The target is a replicative DNA helicase from Oceanospirillaceae, or possibly one domain of it. The binding site is a largely helical surface on which acidic side chains mix with aliphatic and aromatic ones.

Target sequence: MSSKLFRQVEELAEAMLQAAEADAETQFYALYVDLKQLCEAASGKKSEHPVLWETLADFTEENDEAIRFYEKAYLLADAQKENEYKASIKFSMACRFQEMEKQNEALEAVEQAGKFASFTEDDELKQDIVELREQL

Starting binder, a 67-residue minibinder: GKTQFEVFLDALEAVLAEQGDDDPELARDARNFLRKQSWLLELSGASNSEEEARALVEIFLRVARKR

Predicted structure:
């Protein structure tokens, strides 16, 4: 992902966090639309990176829509063989599936997250994965 | 020494305890959000002040609660 694109995502995420702090729902949504347009503009290009769609999914309120964006992020992370992103995305999907009361989907996603995380040094994520699996 | 991320995790636990919020799904979602935004926002130059860590954590909790 280019330095410029990374900086744009960073700036939008920071602005969205500030809008959420101020309880500025109209501004938060406007920034969310800007982030979504940034992801769509990058779609299909060499600069497209899993962090674009994962960040959009993280800020997406509706669980079904967030899952669709996580799936886009996962396909990119898998194609790029990025175990850290694959683990992070599958764990976030498992959390969303649990909120949706989709037990089987949550179990499958958390098991996949554990598999990918085993190739990483992200001990905090590994602990969160174990805890979620125990709750399911 | 603690990493900057560990400072934020300690702040998260403190804020949740002060608010009396024991929802484990909220805590997990906020922690997951902190992890991801830390990576995106590039922590070089990030503050180690407890006050700033708590302020950022409260923002993440507000976003997590809206989801």
């Amino acid at each position: 992902m280019s330095s410029k694109l990374f900086r744009q995502v960073e700036e939008l995420a920071e602005a969205m966090l500030q809008a959420a702090e101020a309880d500025a729902e109209t501004q938060f949504y406007a920034l969310y639309v800007d982030l979504k347009q940034l992801c769509e503009a990058a779609s299909g290009k060499k600069s497209e990176h899993p962090v674009l769609w994962e960040t959009l999914a993280d800020f997406t309120e509706e669980n079904d829509e967030a899952i669709r964006f996580y799936e886009k992020a996962y396909l990119l992370a898998d194609a790029q063989k990025e175990n850290e992103y694959k683990a992070s995305i599958k764990f976030s999907m498992a959390c969303r599936f649990q909120e949706m009361e989709k037990q089987n989907e949550a179990l499958e996603a958390v098991e996949q997250a554990g598999k990918f995380a085993s190739f990483t040094e992200d001990d905090e994520l590994k602990q969160d994965i174990v805890e979620l699996r125990e709750q399911l | 020494g603690k990493t900057q991320f560990e400072v934020f995790l300690d702040a998260l636990e403190a804020v949740l305890a002060e608010q009396g919020d024991d929802d484990p799904e909220l805590a997990r979602d906020a922690r997951n959000f902190l992890r991801k935004q830390s990576w995106l926002l590039e922590l070089s130059g990030a503050s180690n002040s407890e006050e700033e860590a708590r302020a950022l954590v409260e923002i993440f909790l507000r976003v997590a609660r809206k989801r």

All structures and effects described here are computed, with the modelled interface as the basis for judgement, and none is measured. Mutations are always in the binder. Each mutant is made from, and compared with, the best design so far, called the template.

## Mutant 1

Does the R28I + R31N + K36V mutant hold onto the target as well as the starting design?

Result: No, it is predicted to hold on far less well. In the template, all three residues reach out from the binder's second helix. R28 lies against target F91 and C95 and hydrogen-bonds to Q98 and Q135. R31 forms salt bridges with target D128 and E131, while K36 pairs with target E54 and D58 and hydrogen-bonds to S92.

The mutant cannot be placed reliably on the target. Shorter, uncharged side chains probably sacrifice both reach and attraction to the acidic surface, though no single mutation can be blamed. The starting design remains the template.

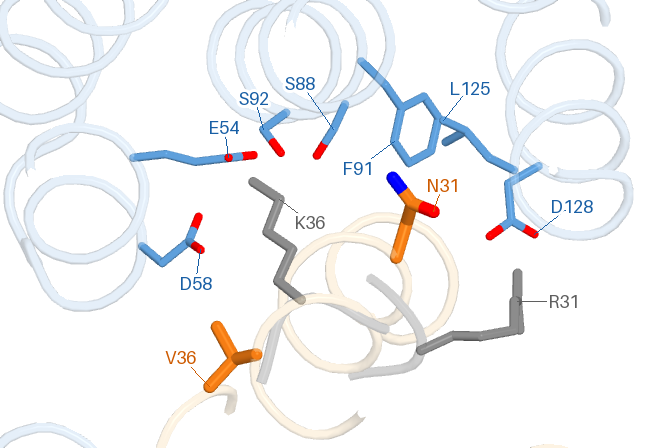
K36V and R31N are overlaid on the template's pose near target E54, D58 and D128, with old side chains gray, new ones orange and target residues blue. Each close-up shows one of several predicted models, with close polar atoms joined by dashes; the text follows the consensus of the predictions, so the two can differ.

## Mutant 2

What is the expected effect of L40S on binding?

Result: It is expected to diminish binding. Binder L40, on the second helix, touches target V51, and with serine the model finds no dependable binding position. Serine is probably too short to fill the space that leucine occupies. The mutation is dropped.

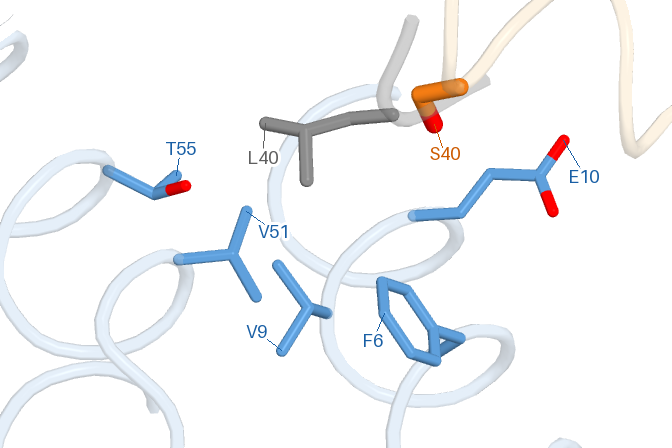
L40S is shown with target F6, V9, E10, V51 and T55.

## Mutant 3

How does E25D + L41I + R67H affect recognition of the target?

Result: Predicted recognition suffers greatly. In the template, E25 only grazes target Q98, and L41 rests against target E10 and E14. R67, at the binder's tail, hydrogen-bonds to the backbone of target D58 but also sits near the like-charged R96.

The mutant's placement is uncertain. Histidine may miss the backbone bond, and β-branched isoleucine suits a helix less well than leucine, but the contacts do not reveal the cause. The template stays.

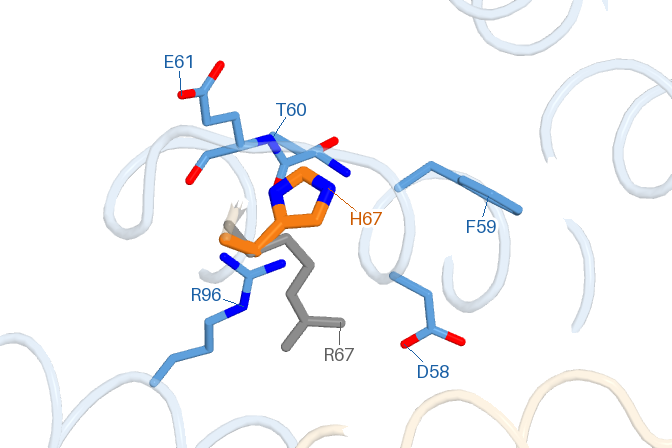
R67H is overlaid on the template's pose beside target D58, F59 and R96.

## Mutant 4

Does the binder keep its grip with R31K + R35L + I59M?

Result: No, its predicted grip is much weaker. Binder R31 pairs with target D128 and E131, and R35 pairs with D128 while lying along target L125. I59, on the binder's third helix, meets target L17 and E21.

No trustworthy complex emerges for the mutant. R31K keeps its charge and I59M stays nonpolar, so R35L is the sharpest chemical change, but this combination cannot separate their effects. None is kept.

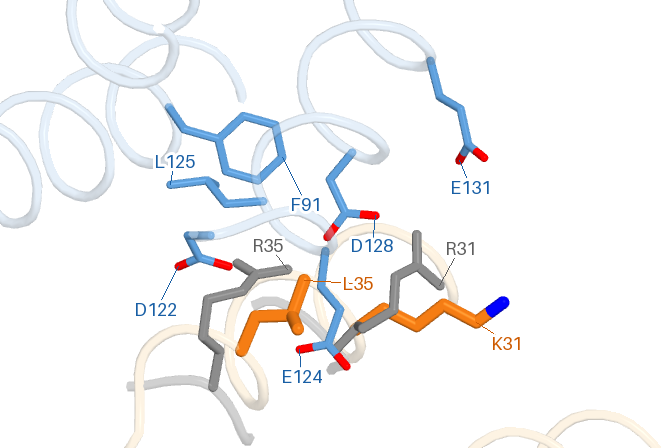
R35L and R31K are overlaid on the template's pose near target L125, D128 and E131.

## Mutant 5

What should R35L alone do to binding?

Result: It is expected to diminish binding sharply, and the binder again lacks a reliable placement. This mutation is therefore enough for a large loss, although that does not clear R31K or I59M. Leucine could in principle touch target L125, but it cannot form a salt bridge. With target D122, E124 and D128 nearby, positive charge probably matters here. R35 stays.

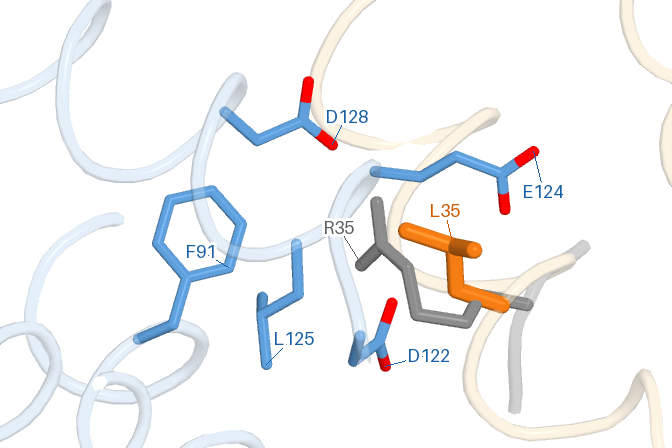
R35L is overlaid on the template's pose among target D122, E124, L125 and D128.

## Mutant 6

How well does the binder recognise the target with W39R?

Result: Predicted recognition improves greatly. Binder W39, on the second helix, makes only glancing contact with target F6, E84 and D122, whereas arginine settles against target E84 and Y85. A flexible, positive side chain plausibly suits these acidic surroundings better than a rigid ring.

The rest of the interface adjusts too. Binder L43 reaches target V51, V63 reaches A20, and R62 gains a salt bridge to E21. Binder D29 is no longer near the like-charged target E99. These gains come despite binder F33 losing target F59 and R35 losing its salt bridge to D128. The W39R mutant becomes the template.

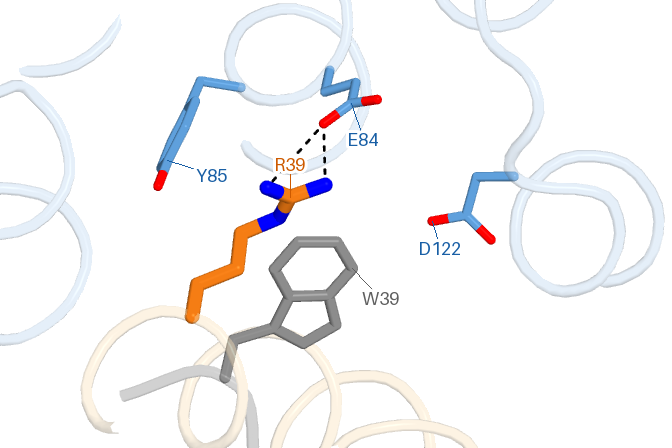
W39R is shown with target E84, Y85 and D122.

## Mutant 7

Does K36R + L40R + S44A hold onto the target as well as the new template?

Result: Yes, and it is predicted to hold on better. Binder R36 keeps the lysine's salt bridges to target E54 and D58 and its hydrogen bond to S92, and adds a bond to the backbone of S88. Binder L40 touches target V9, E10 and V51, whereas R40 lies along E10, A13 and T55, hydrogen-bonds to T55 and pairs with D58. At binder position 44, the contacts shift from target F6 and R7 to R7 and E10.

Arginine offers a long stem for packing and a charged tip with several hydrogen-bond donors, which may explain the gain. The credit cannot be divided among the mutations, and all three enter the template.

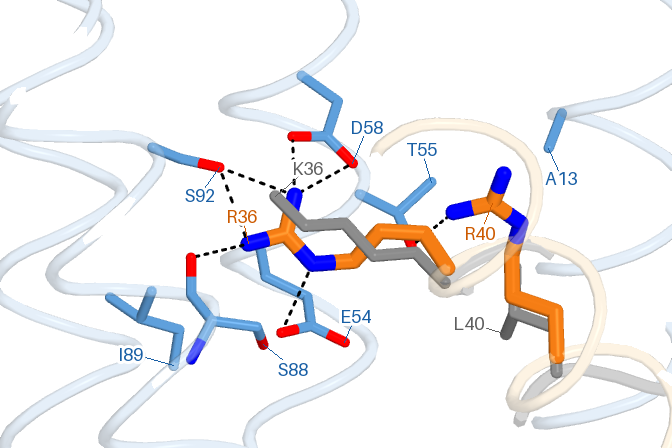
K36R and L40R are shown with target A13, E54, T55, D58, S88 and S92.

## Mutant 8

What effect on binding is expected from A44V?

Result: Essentially none is expected. Alanine, late in the binder's second helix, touches target R7 and E10, while valine touches F6 and R7. Small additions elsewhere, such as binder R40 meeting target V51, bring no clear advantage. The position seems to have room to spare, and the template keeps A44.

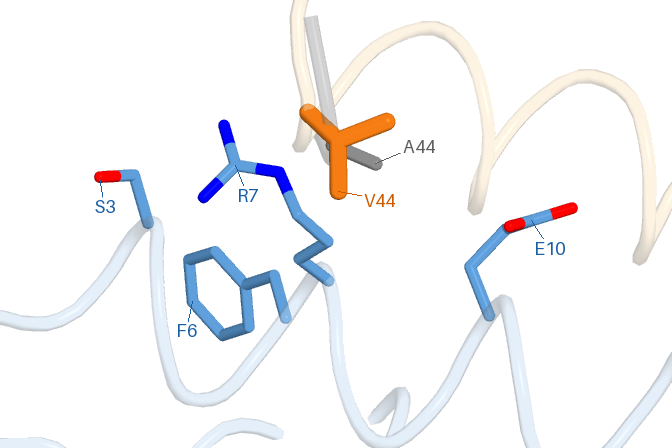
A44V is shown with target S3, F6, R7 and E10.

## Mutant 9

What happens to recognition with R36K + R39W + R40L?

Result: Predicted recognition suffers badly, and the mutant's position on the target is unresolved. These reversions restore the starting sequence apart from S44A. They remove the arginines that hydrogen-bond to target E84, S88 and T55, along with the salt bridge from binder R40 to target D58. The three arginines evidently matter as a group, and A44 cannot sustain the improvement without them. The template is unchanged.

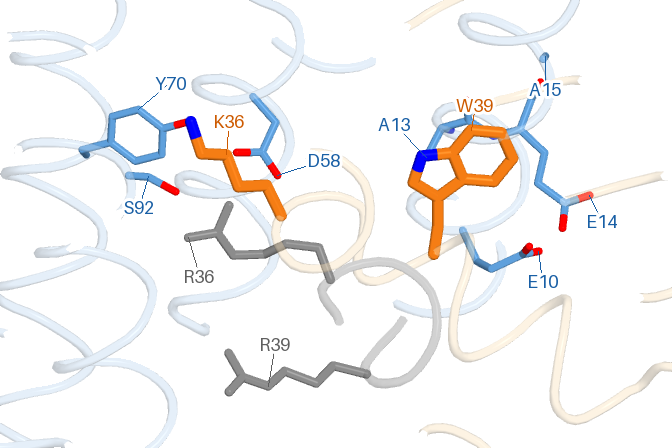
R36K and R39W are overlaid on the template's pose, with target E10, A13, E14, D58 and S92 drawn.

## Mutant 10

Is the target held as firmly after L41V + L43N + K66R?

Result: No, the predicted hold is far weaker. Binder V41 still touches target E10, as leucine does. N43 keeps target F6 and gains a hydrogen bond to Y85, but gives up the leucine's contact with V51. On the third helix, K66 pairs with target D23 and bonds to the backbone of A20 and E21, whereas R66 merely brushes A20.

Lost nonpolar contact at 43 and lost polar bonds at 66 are both plausible causes. Even lysine to arginine need not preserve an interaction. The mutant is set aside.

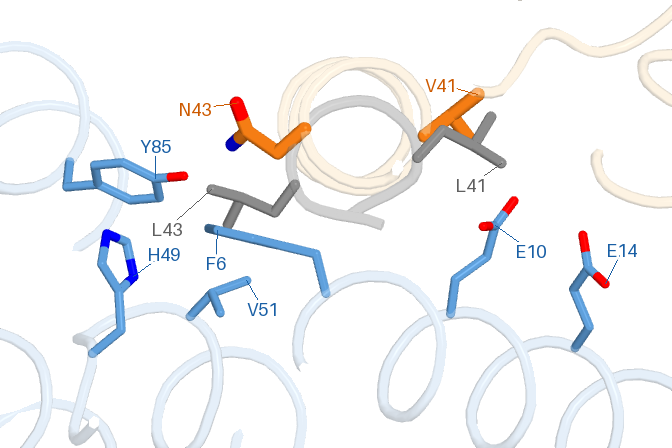
L43N and L41V are shown with target F6, E10, V51 and Y85.

## Mutant 11

How is L43I expected to change binding?

Result: It is expected to leave binding about the same. Isoleucine keeps the leucine's contacts with target F6 and V51 and adds H49, while binder R39 gains a salt bridge to target E54. This nonpolar patch appears to accept either shape, and the extra contacts yield no evident benefit. L43 is retained.

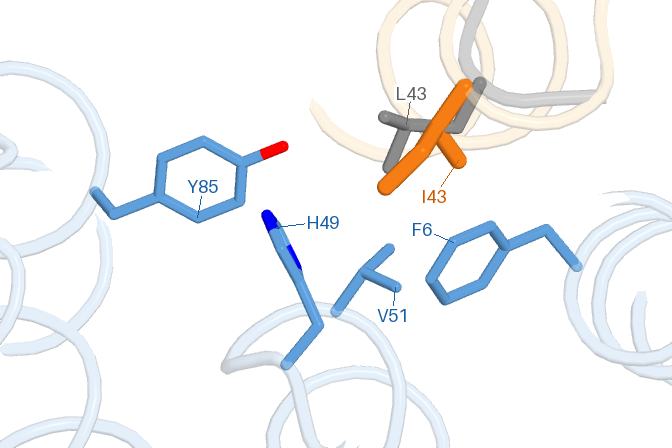
L43I is shown with target F6, H49, V51 and Y85.

## Mutant 12

Does A44L alter how well the binder recognises the target?

Result: Predicted recognition looks essentially the same. Leucine keeps the alanine's contacts with target R7 and E10 and extends to F6. Since alanine, valine and leucine fare alike, binder position 44 probably lies at a tolerant edge of the interface. The template keeps alanine.

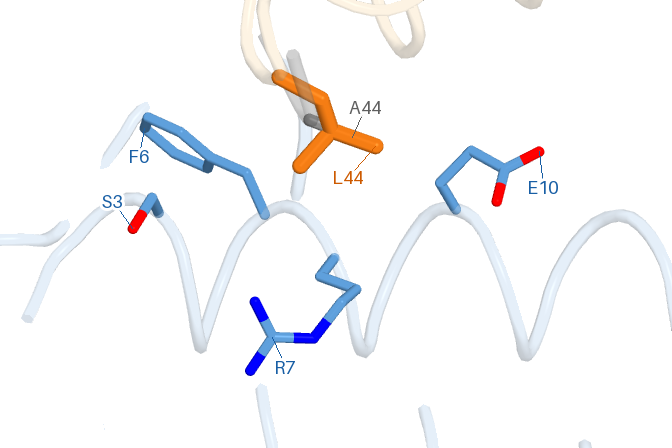
A44L is shown with target S3, F6, R7 and E10.

## Mutant 13

Does the R35M mutant hold on as well as the template?

Result: No, it is predicted to hold on far less well and has no convincing bound arrangement. In this template, binder R35 lies along target L125 and forms its salt bridge with D122. Methionine is long and flexible like arginine but uncharged. Together with R35L, this suggests that the position needs a charged tip, even though its acidic partner can change. R35 stays.

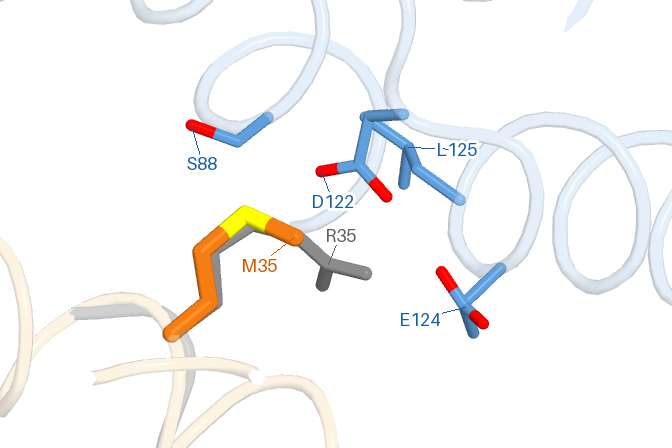
R35M is overlaid on the template's pose near target D122, E124 and L125.

## Mutant 14

What is the expected effect of F33L + R36M + R40Y?

Result: The combination is expected to diminish binding greatly. Binder L33 still meets target L17, as phenylalanine does. M36 touches target E54 but loses the arginine's salt bridges to E54 and D58 and its bonds to S88 and S92. Y40 keeps the hydrogen bond to target T55 and adds contact with V9 and V51, yet cannot form the salt bridge to D58.

On the third helix, binder I59 loses target L17 and V63 loses A20. A likely reading is that broader packing cannot replace the charge pairing around D58, though the mutations are not separated. None is carried forward.

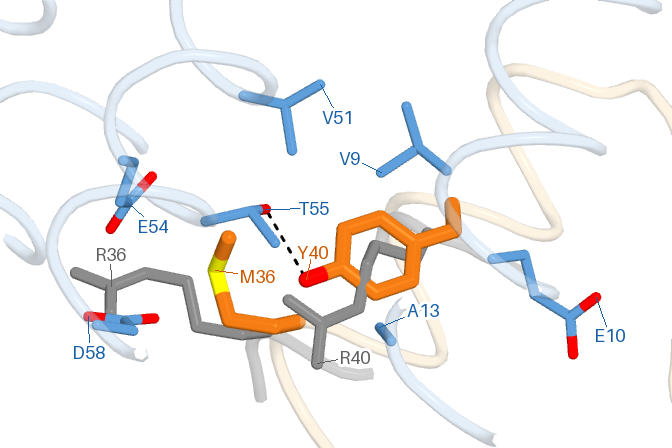
R40Y and R36M are shown with target V9, V51, E54, T55 and D58.

## Mutant 15

How does recognition fare with L41M?

Result: Predicted recognition is about the same. Both side chains at binder position 41 rest against target E10. Methionine is similarly nonpolar and comfortable in a helix, so it probably does the same job. The template keeps L41.

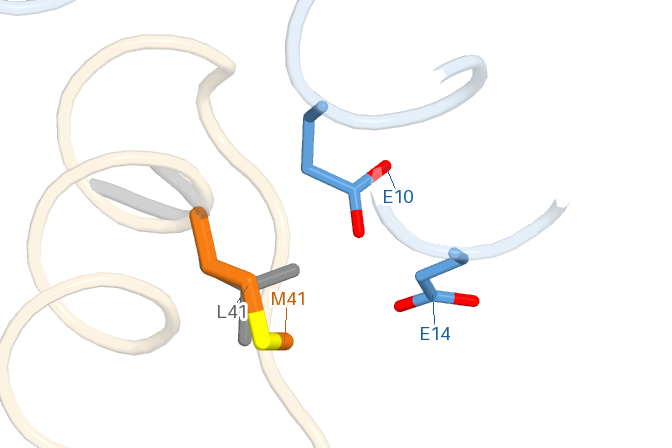
L41M is shown with target E10 and E14.

## Mutant 16

Does the binder hold on as well with L9M + R39W + R40M?

Result: No, it is predicted to hold on less well. On the binder's first helix, L9 touches target E124, while M9 finds no consistent partner. W39 lies against target V51, E84, Y85 and S88 but loses the arginine's hydrogen bonds to S88 and the E84 backbone. M40 touches target V9, E10, V51 and T55 without the bond to T55 or the salt bridge to D58.

Trading polar bonds for nonpolar contact again seems unfavorable, although L9M may contribute. The template stands.

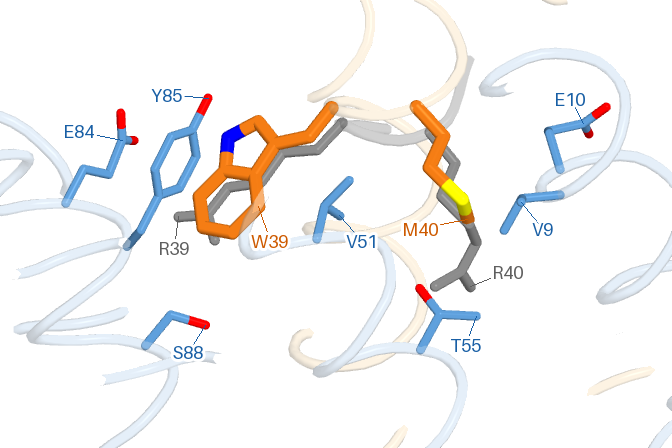
R40M and R39W are shown with target V51, T55, E84, Y85 and S88.

## Mutant 17

What should R28K + L41K + F60A do to binding?

Result: They are expected to diminish it sharply, leaving no credible placement. In the template, binder R28 lies against target F91 and D128, L41 against E10, and F60 against L17. Alanine removes most of the side chain that meets L17 and may also loosen the binder's own core. The lysines could play a part as well, so the cause remains open. The mutations are discarded.

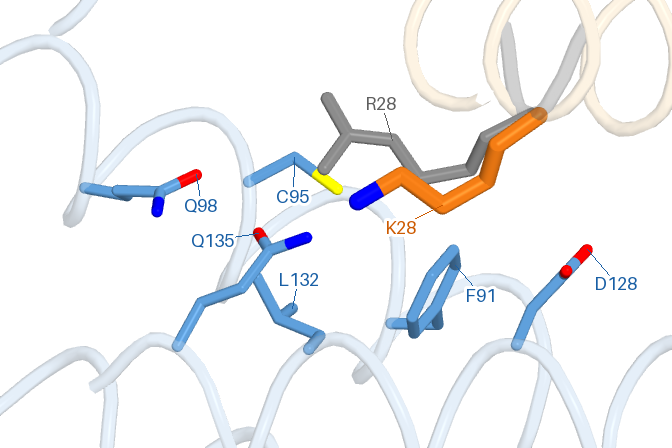
R28K is overlaid on the template's pose near target F91, C95, Q98 and D128.

## The design and its target

The best design overall is mutant 7, which carries K36R + W39R + L40R + S44A relative to the start. Its interface is modelled with confidence, and it is predicted to bind far better than the starting design.

Final sequence: GKTQFEVFLDALEAVLAEQGDDDPELARDARNFLRRQSRRLELAGASNSEEEARALVEIFLRVARKR

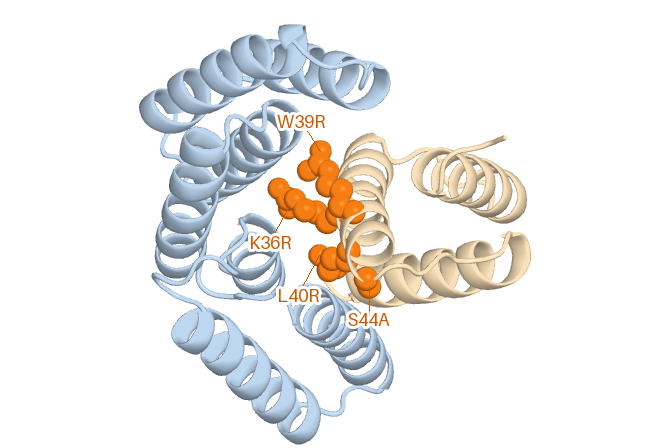
The final complex is shown with the target pale blue, the binder pale orange, and the side chains that differ from the start as orange spheres.

The predictions favor a second helix that presents long, positive side chains to the target's acidic surface. The clearest evidence is for binder R35, beside target D122 and L125, and R39, beside target E84, Y85 and S88. Binder R36 and R40 are supported in combination, sharing target D58 and also bonding to E54, T55, S88 and S92.

Around this center, the models favor leucine or isoleucine at binder position 43 against target F6 and V51. Position 41 accepts leucine or methionine, and 44 accepts alanine, valine or leucine, with no gain from added bulk. The favored design also keeps binder F33, I59, F60 and V63 around target L17, R28 and R31 near target D128, and K66 paired with target D23, though none of these is tested alone.

The predictions argue against nonpolar replacements for the central arginines, even ones that touch more of the target, and against shrinking position 40 to serine.